# Reshaping a nanobody against a bacteriocin immunity protein

The target is a bacteriocin immunity protein from Lactococcus, or possibly one domain of it.

Target sequence: MSQKKVKFTKVEREFLDELCYLLDSADVYPEEKKKLIIAKELFEKGEYFPNVVRRIEFTFREQALRGGLSPEFNSVYTKIPVILRKTVPLGSNPGIMQVMPL

Starting nanobody: QVQLVESGGGLVQAGGSLRLSCAASGRTSRHYGLGWFRQAQGKEREFVATIEAKDGSTYYTNSVKGRFTISRDDATNTVYLQMNSLKPEDTAIYYCAAALVSLFENGDSDDDSYYWGQGTQVTVSS

Predicted complex (target, then binder):
């Protein structure tokens, strides 16, 4: 059984590298890693990159507002708006899309 | 950035064995998929074997099944390719690859999703 090859741009790869580092970190909370592993699996399946990133943001939004994210994950989480601006085509309206939690 | 260095290539007679190693260094992760590709002279690079980061599942191209075994050591981020019962058609440059996805059927030296080693030559004489 073969799987499709999934390609990433440089910006996308850099974000995915950070995700992989978070998954290896002893300082990232286990419950955060559970959700981040799901996100990695969606990227691996070729899901549209900005949609997976939006699902990460949505999943952790309330925890982030409480200041409850692990510090290392928080530093990646706060980059999400910039990542979306770099990867979403100009003229798109990403804030209106229906988002599922991870 | 992860950096990959292959070793263990060389000249061997048909029926012989070699073990290739690929040491990953730099900023590494156990969550990268690891694999081996090869390129014979005058041919396109082809997939040989991969080991998934998620569950350690292994996949092989048909021509090497039963003869080659891929394995990894997570403590050292090293991937190995044990090549037994070698044939002249196994002669190629063998490349180690790391990817942010578990499996790849085709390699591409220009693919920004993959990290590639420099390659190691395996020559199987008849």

The site combines a loop near the target's N-terminus, including Lys5 to Phe8, with a helical surface bearing Arg13, Asp17, Cys20, Tyr21, Asp24, Lys40 and Glu44. The nanobody meets it mainly through CDR1 and CDR3. Numbering runs sequentially along each chain, without an antibody scheme.

All structures and outcomes here come from computation, not measurement. Each variant is built on, and compared with, the best design so far.

## A99G+N106Q

This CDR3 pair is predicted to stabilize the complex and is carried forward. Asn106 only grazes target Lys5, whereas the longer Gln106 hydrogen-bonds to the backbone of target Val6. Position 99 makes no steady contact either way. The new bond may help offset lost salt bridges to target Glu18 and Lys7.

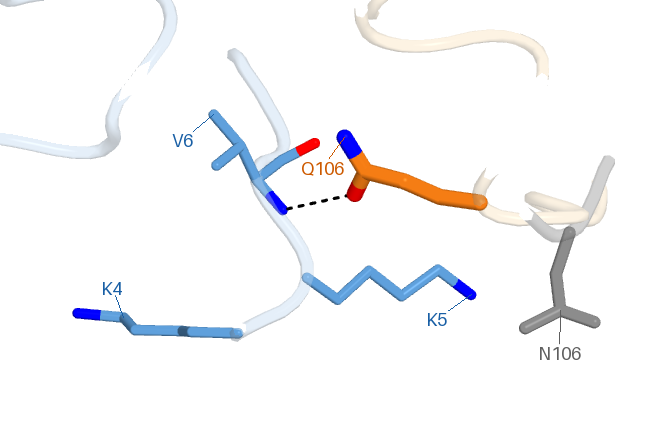
N106Q beside target Lys4, Lys5 and Val6, with the old side chain gray, the new one orange and the target blue. The close-ups each come from a single predicted structure, whose polar contacts are dashed; the text goes by what most predictions agree on, which may be fewer bonds.

## R30S+Y114F

Predicted binding is stronger, and both substitutions stay. In CDR1, Arg30 hardly reaches target Asp24, but Ser30 hydrogen-bonds to it through backbone and side chain, a natural fit for a carboxylate. CDR3 position 114 just brushes target Arg13 with either ring, making serine the likelier contributor.

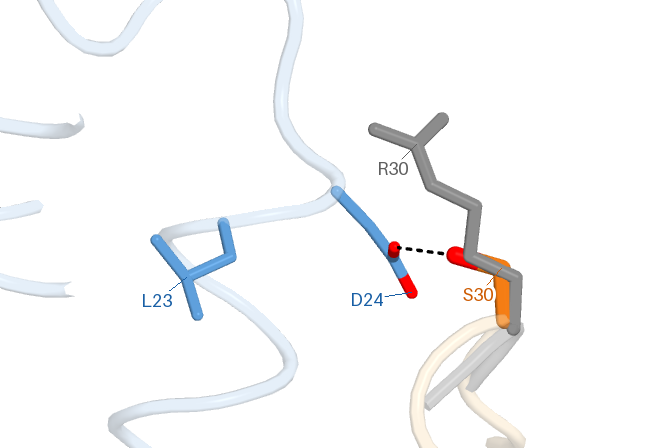
R30S with target Leu23 and Asp24.

## T28Y+G107Q+F114D

The trio is predicted to be very damaging and is dropped. Tyr28 in CDR1 and Asp114 in CDR3 remain peripheral, and Gln107 finds no steady partner. Elsewhere, binder Leu103 loses its packing against target Phe8, and Gln106 its backbone bond to target Lys5. Perhaps CDR3 is disturbed, but no single cause emerges.

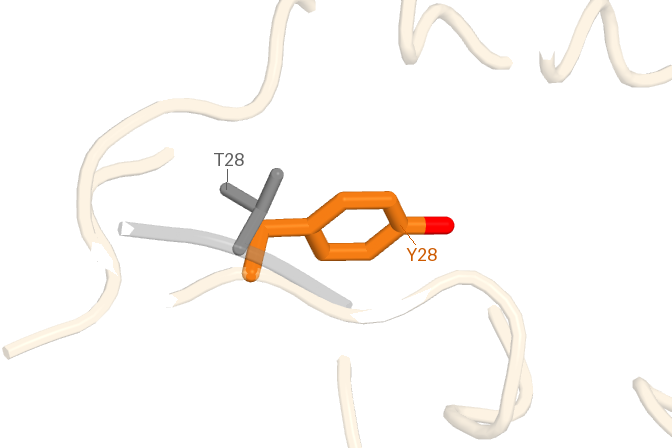
T28Y, with no target residue near enough to draw.

## Y32W+L100Q

These substitutions are predicted to be tolerated, without a gain, and are not kept. In CDR1, Trp32 trades tyrosine's hydrogen bond to target Asp17 for broader packing across Asp17, Cys20 and Tyr21. In CDR3, the loosely contacting Leu100 becomes a glutamine that lies against target Leu16 and hydrogen-bonds to Lys40.

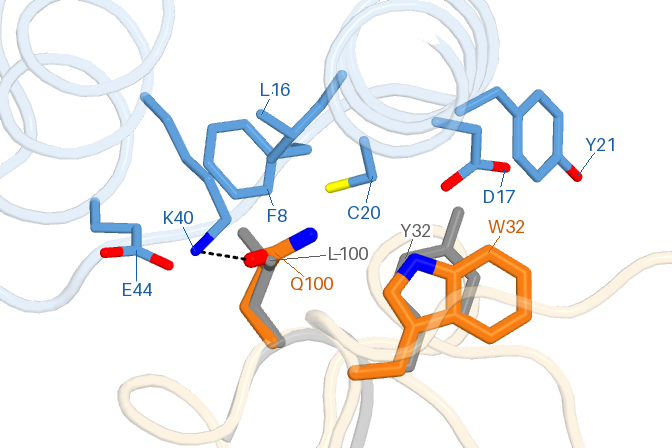
Y32W and L100Q among target Leu16, Asp17, Cys20, Tyr21 and Lys40.

## H31A+L100D

This variant is predicted to destabilize the complex severely and is discarded. No reliable binding geometry emerges. Alanine presumably cannot replace His31 of CDR1, which rests on target Cys20, Leu23 and Lys40, while Asp100 would bring negative charge toward target Glu44.

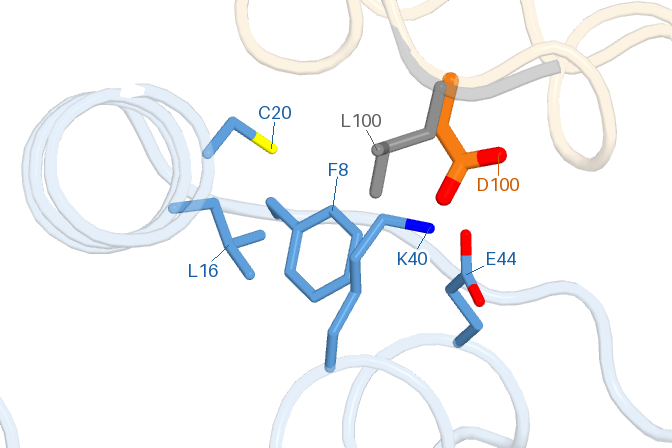
L100D overlaid on the earlier design's pose, near target Leu16, Lys40 and Glu44.

## Y32F+L100D

The pair is expected to reduce affinity sharply and is set aside. Phe32 covers much the same target patch as tryptophan did. Asp100 sits against target Glu44, like charge against like, and binder His31 loses its contact with target Lys40. Repulsion is a plausible cause, since neutral glutamine was accommodated at 100.

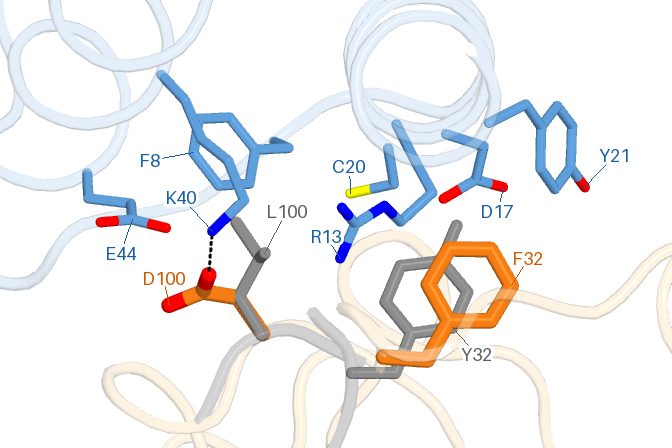
Y32F and L100D with target Asp17, Cys20, Tyr21 and Glu44.

## Y32F+Q106N

Predicted binding is essentially unchanged, so the best design so far stands. Phe32 gives up the hydrogen bond to target Asp17 but spreads over Cys20 and Tyr21. The shorter Asn106 loses its bonds to target Lys5 and Val6. A gain and a loss may cancel; either way, Asp100 now looks like the previous variant's main liability.

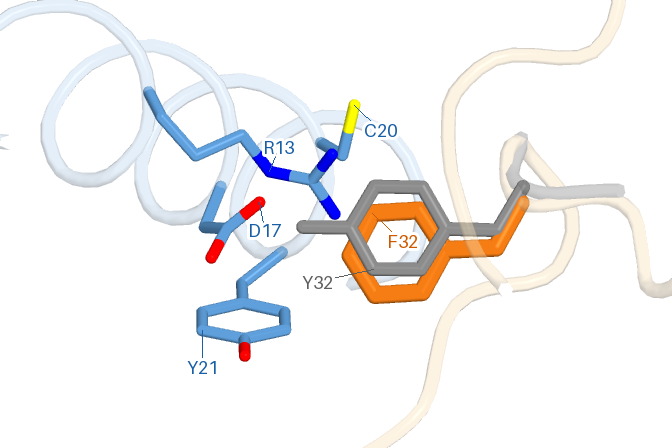
Y32F beside target Asp17, Cys20 and Tyr21.

## A53V+S113G

These substitutions are predicted to be advantageous and are retained. Position 53 in CDR2 has no steady target contact before or after. In CDR3, the Ser113 side-chain bond to the backbone of target Phe8 gives way to a backbone-to-backbone bond from glycine, and binder Asp108 gains a salt bridge with target Lys5. The loop may settle differently, though the contributions cannot be separated.

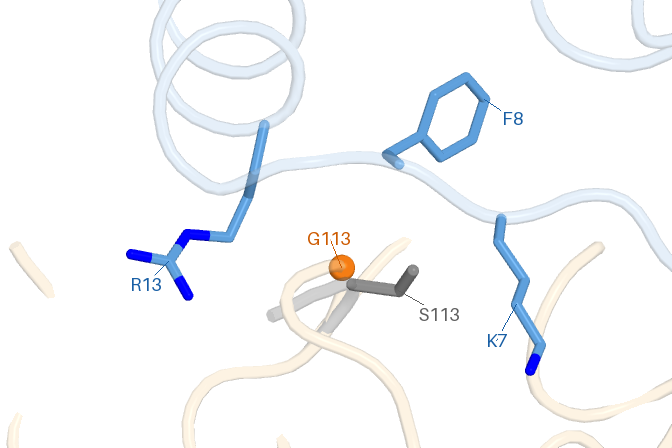
S113G near target Lys7, Phe8 and Arg13.

## F104R+G113S

This CDR3 pair is predicted to be highly harmful and is not adopted. Ser113 regains its side-chain bond to the backbone of target Phe8, and position 104 has no steady partner as either residue. However, neighboring Ser102 and Leu103 lose their holds on target Glu44 and Phe8. Replacing an aromatic ring with a charge may reshape the loop.

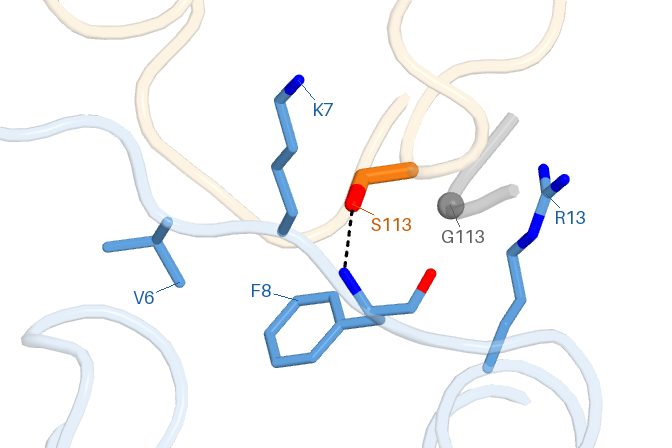
G113S near target Val6, Lys7, Phe8 and Arg13.

## S29Y+Y115E

Predicted binding is far weaker, and neither substitution survives. The complex cannot be modelled with confidence, but the earlier contacts suggest reasons. Ser29 in CDR1 fits against target Tyr21 and bonds to Asp24, where tyrosine may be too bulky. Tyr115 at the end of CDR3 lies on target Arg13 and bonds to Asp17, which glutamate could repel.

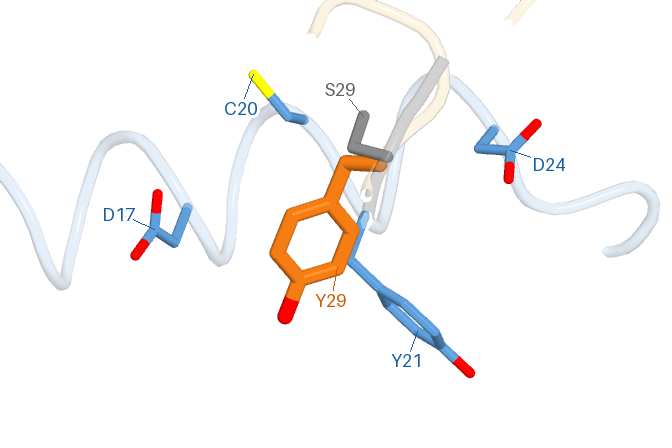
S29Y with target Asp17, Cys20, Tyr21 and Asp24.

## H31V+L100R

The variant is predicted to destabilize the complex greatly and is abandoned. The nanobody adopts a different pose, in which Val31 makes no steady contact and Arg100 faces the like charge of target Arg85. Losing the histidine's packing could contribute, as could the long, charged arginine.

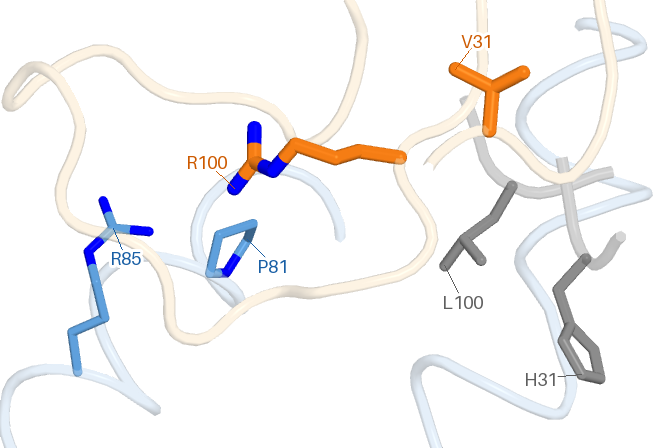
H31V and L100R, with the old binder overlaid on the new pose near target Pro81 and Arg85.

## D110I+D112Y

Replacing these CDR3 aspartates is expected to reduce affinity substantially, so both remain. Ile110 loses a faint contact with target Lys7. Asp112 lay against target Thr9 and Lys10, its backbone bonded to Arg13, whereas Tyr112 rests on Lys5 instead. Binder Phe114 also loses its backbone bond to target Arg13. Bulky, hydrophobic groups seem poorly suited to this basic patch.

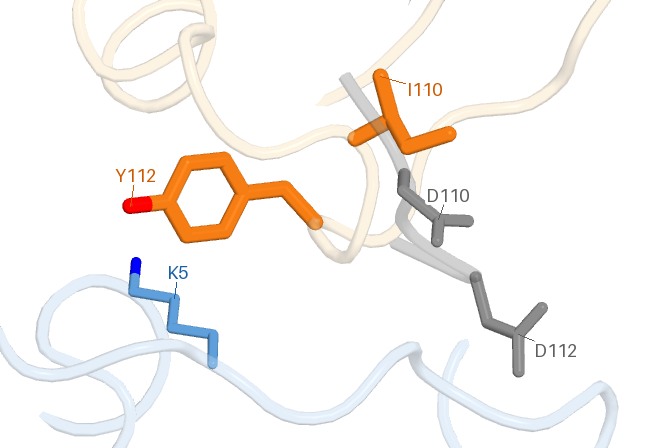
D110I and D112Y, with the old binder overlaid on the new pose near target Lys5.

## D112G+G113T

This pair is predicted to be harmless but no better, and is not taken forward. Gly112 keeps the backbone bond to target Arg13 and adds one to Phe8. Thr113 bonds to the Phe8 backbone through both main chain and hydroxyl. Backbone geometry may therefore matter more than charge at 112.

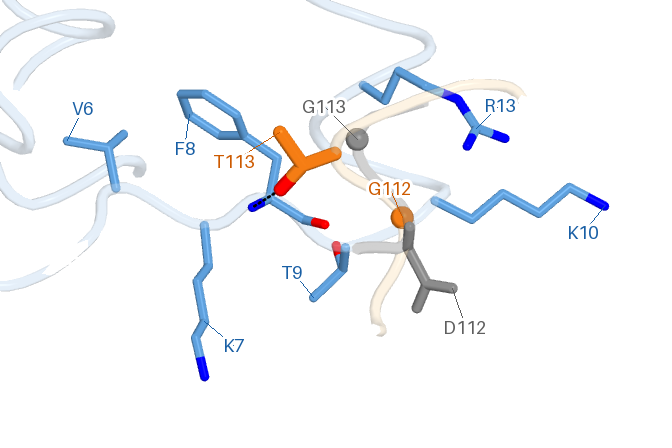
D112G and G113T along target Phe8, Thr9, Lys10 and Arg13.

## S102N+F114L

Predicted binding is weaker, and this CDR3 pair is left behind. Asn102 preserves serine's hydrogen bond to target Glu44, and Leu114 preserves the backbone bond to Arg13. Binder Asp112, however, loses its contacts with target Thr9, Lys10 and Arg13, suggesting an indirect effect on the loop.

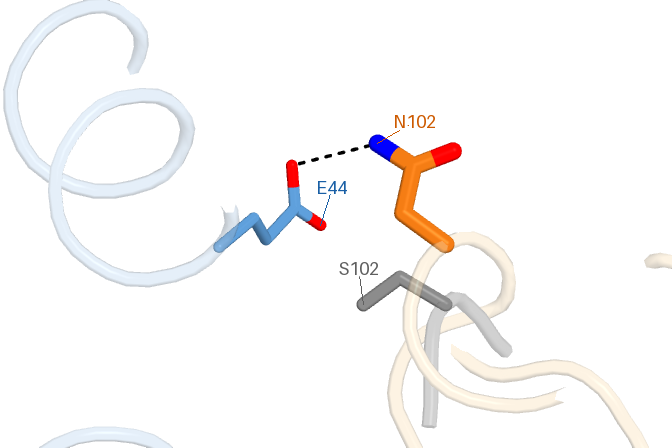
S102N beside target Glu44.

## Y32F+V101A+G113S

The combination is predicted to be helpful and becomes the best design so far. Phe32 exchanges the hydrogen bond to target Asp17 for packing across Asp17, Cys20 and Tyr21. Ser113 keeps glycine's backbone bond to target Phe8 and adds a side-chain bond. CDR3 position 101 has no steady contact either way. Binder Arg27 gains a salt bridge with target Glu72, and Leu103 packs against target Val6.

The credit cannot be divided, but serine's acceptance here points to Arg104 as the likelier problem in F104R+G113S.

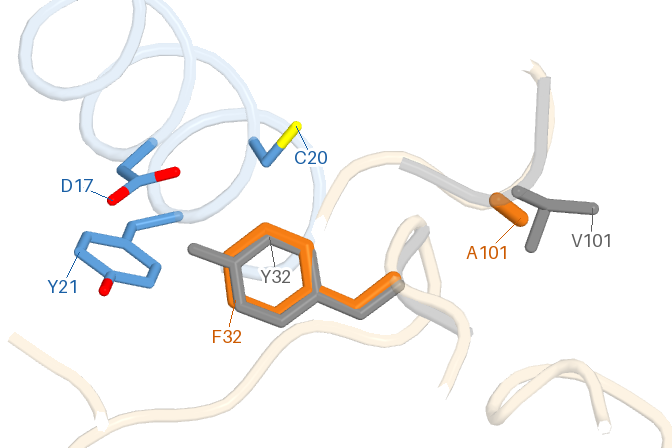
Y32F and V101A, with target Asp17, Cys20 and Tyr21.

## S102L+F114L

These substitutions are predicted to be strongly damaging and are dropped. Leu102 cannot make serine's hydrogen bond to target Glu44, and Leu114 loses the backbone bond to Arg13. The pose shifts, and binder Leu103 leaves target Val6 and Phe8. Both Leu114 variants fare poorly, so the missing polar group at 102 may be only part of the cause.

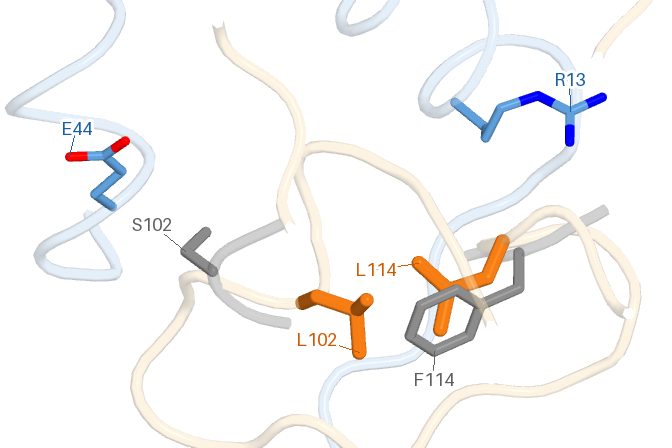
S102L and F114L with target Glu44 and Arg13.

## S29Q+S30L

This CDR1 pair is expected to reduce affinity drastically and is not kept. The model yields no dependable pose. Both serines hydrogen-bond to target Asp24; leucine's side chain cannot, and glutamine may be too long to fit beside target Tyr21.

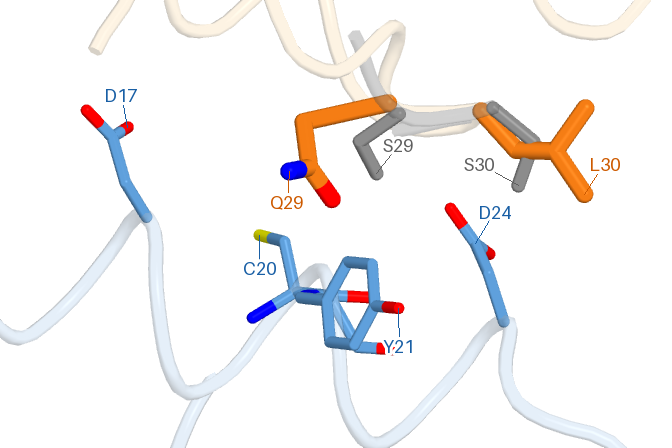
S29Q and S30L near target Cys20, Tyr21 and Asp24.

## The resulting design

The best design overall carries R30S+Y32F+A53V+A99G+V101A+N106Q+Y114F. Its predicted binding is far stronger than the starting nanobody's, and its interface is modelled with confidence.

Final sequence: QVQLVESGGGLVQAGGSLRLSCAASGRTSSHFGLGWFRQAQGKEREFVATIEVKDGSTYYTNSVKGRFTISRDDATNTVYLQMNSLKPEDTAIYYCAAGLASLFEQGDSDDDSFYWGQGTQVTVSS

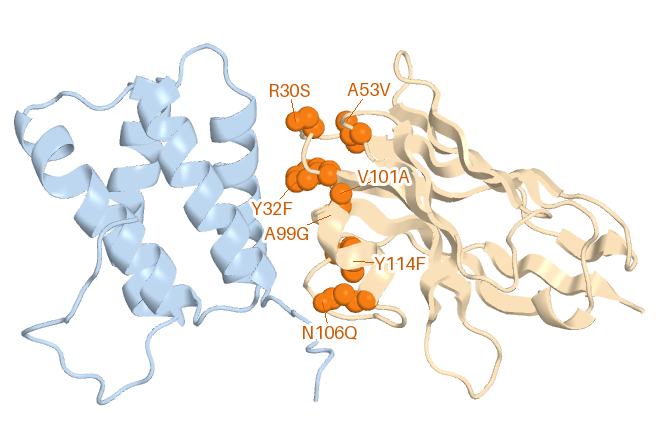
The final complex, with the target pale blue, the binder pale orange and side chains differing from the start as orange spheres.

## What this target wants

On the helical surface, the predictions favor small hydroxyl groups at binder positions 29 and 30 for target Asp24, His31 against Cys20, Leu23 and Lys40, and an aromatic residue at 32 over Asp17, Cys20 and Tyr21. Binder Tyr115 spans target Arg13 and Asp17, while Ser102 suits Glu44.

Along the target's loop, they favor binder Leu103 on Val6 and Phe8, Gln106 reaching the Val6 backbone, and Asp108 paired with Lys5. Small residues at 112 and 113 appear to preserve backbone bonds to target Arg13 and Phe8. Binder Phe104 and Phe114 look worth keeping despite little side-chain contact.

Because substitutions came in groups, the warnings are inferences. The predictions argue against charge at binder position 100, especially an acid near target Glu44, and against enlarging 29 and 30, shrinking His31, acidifying 115, or placing bulky hydrophobic groups at 102, 110 and 112.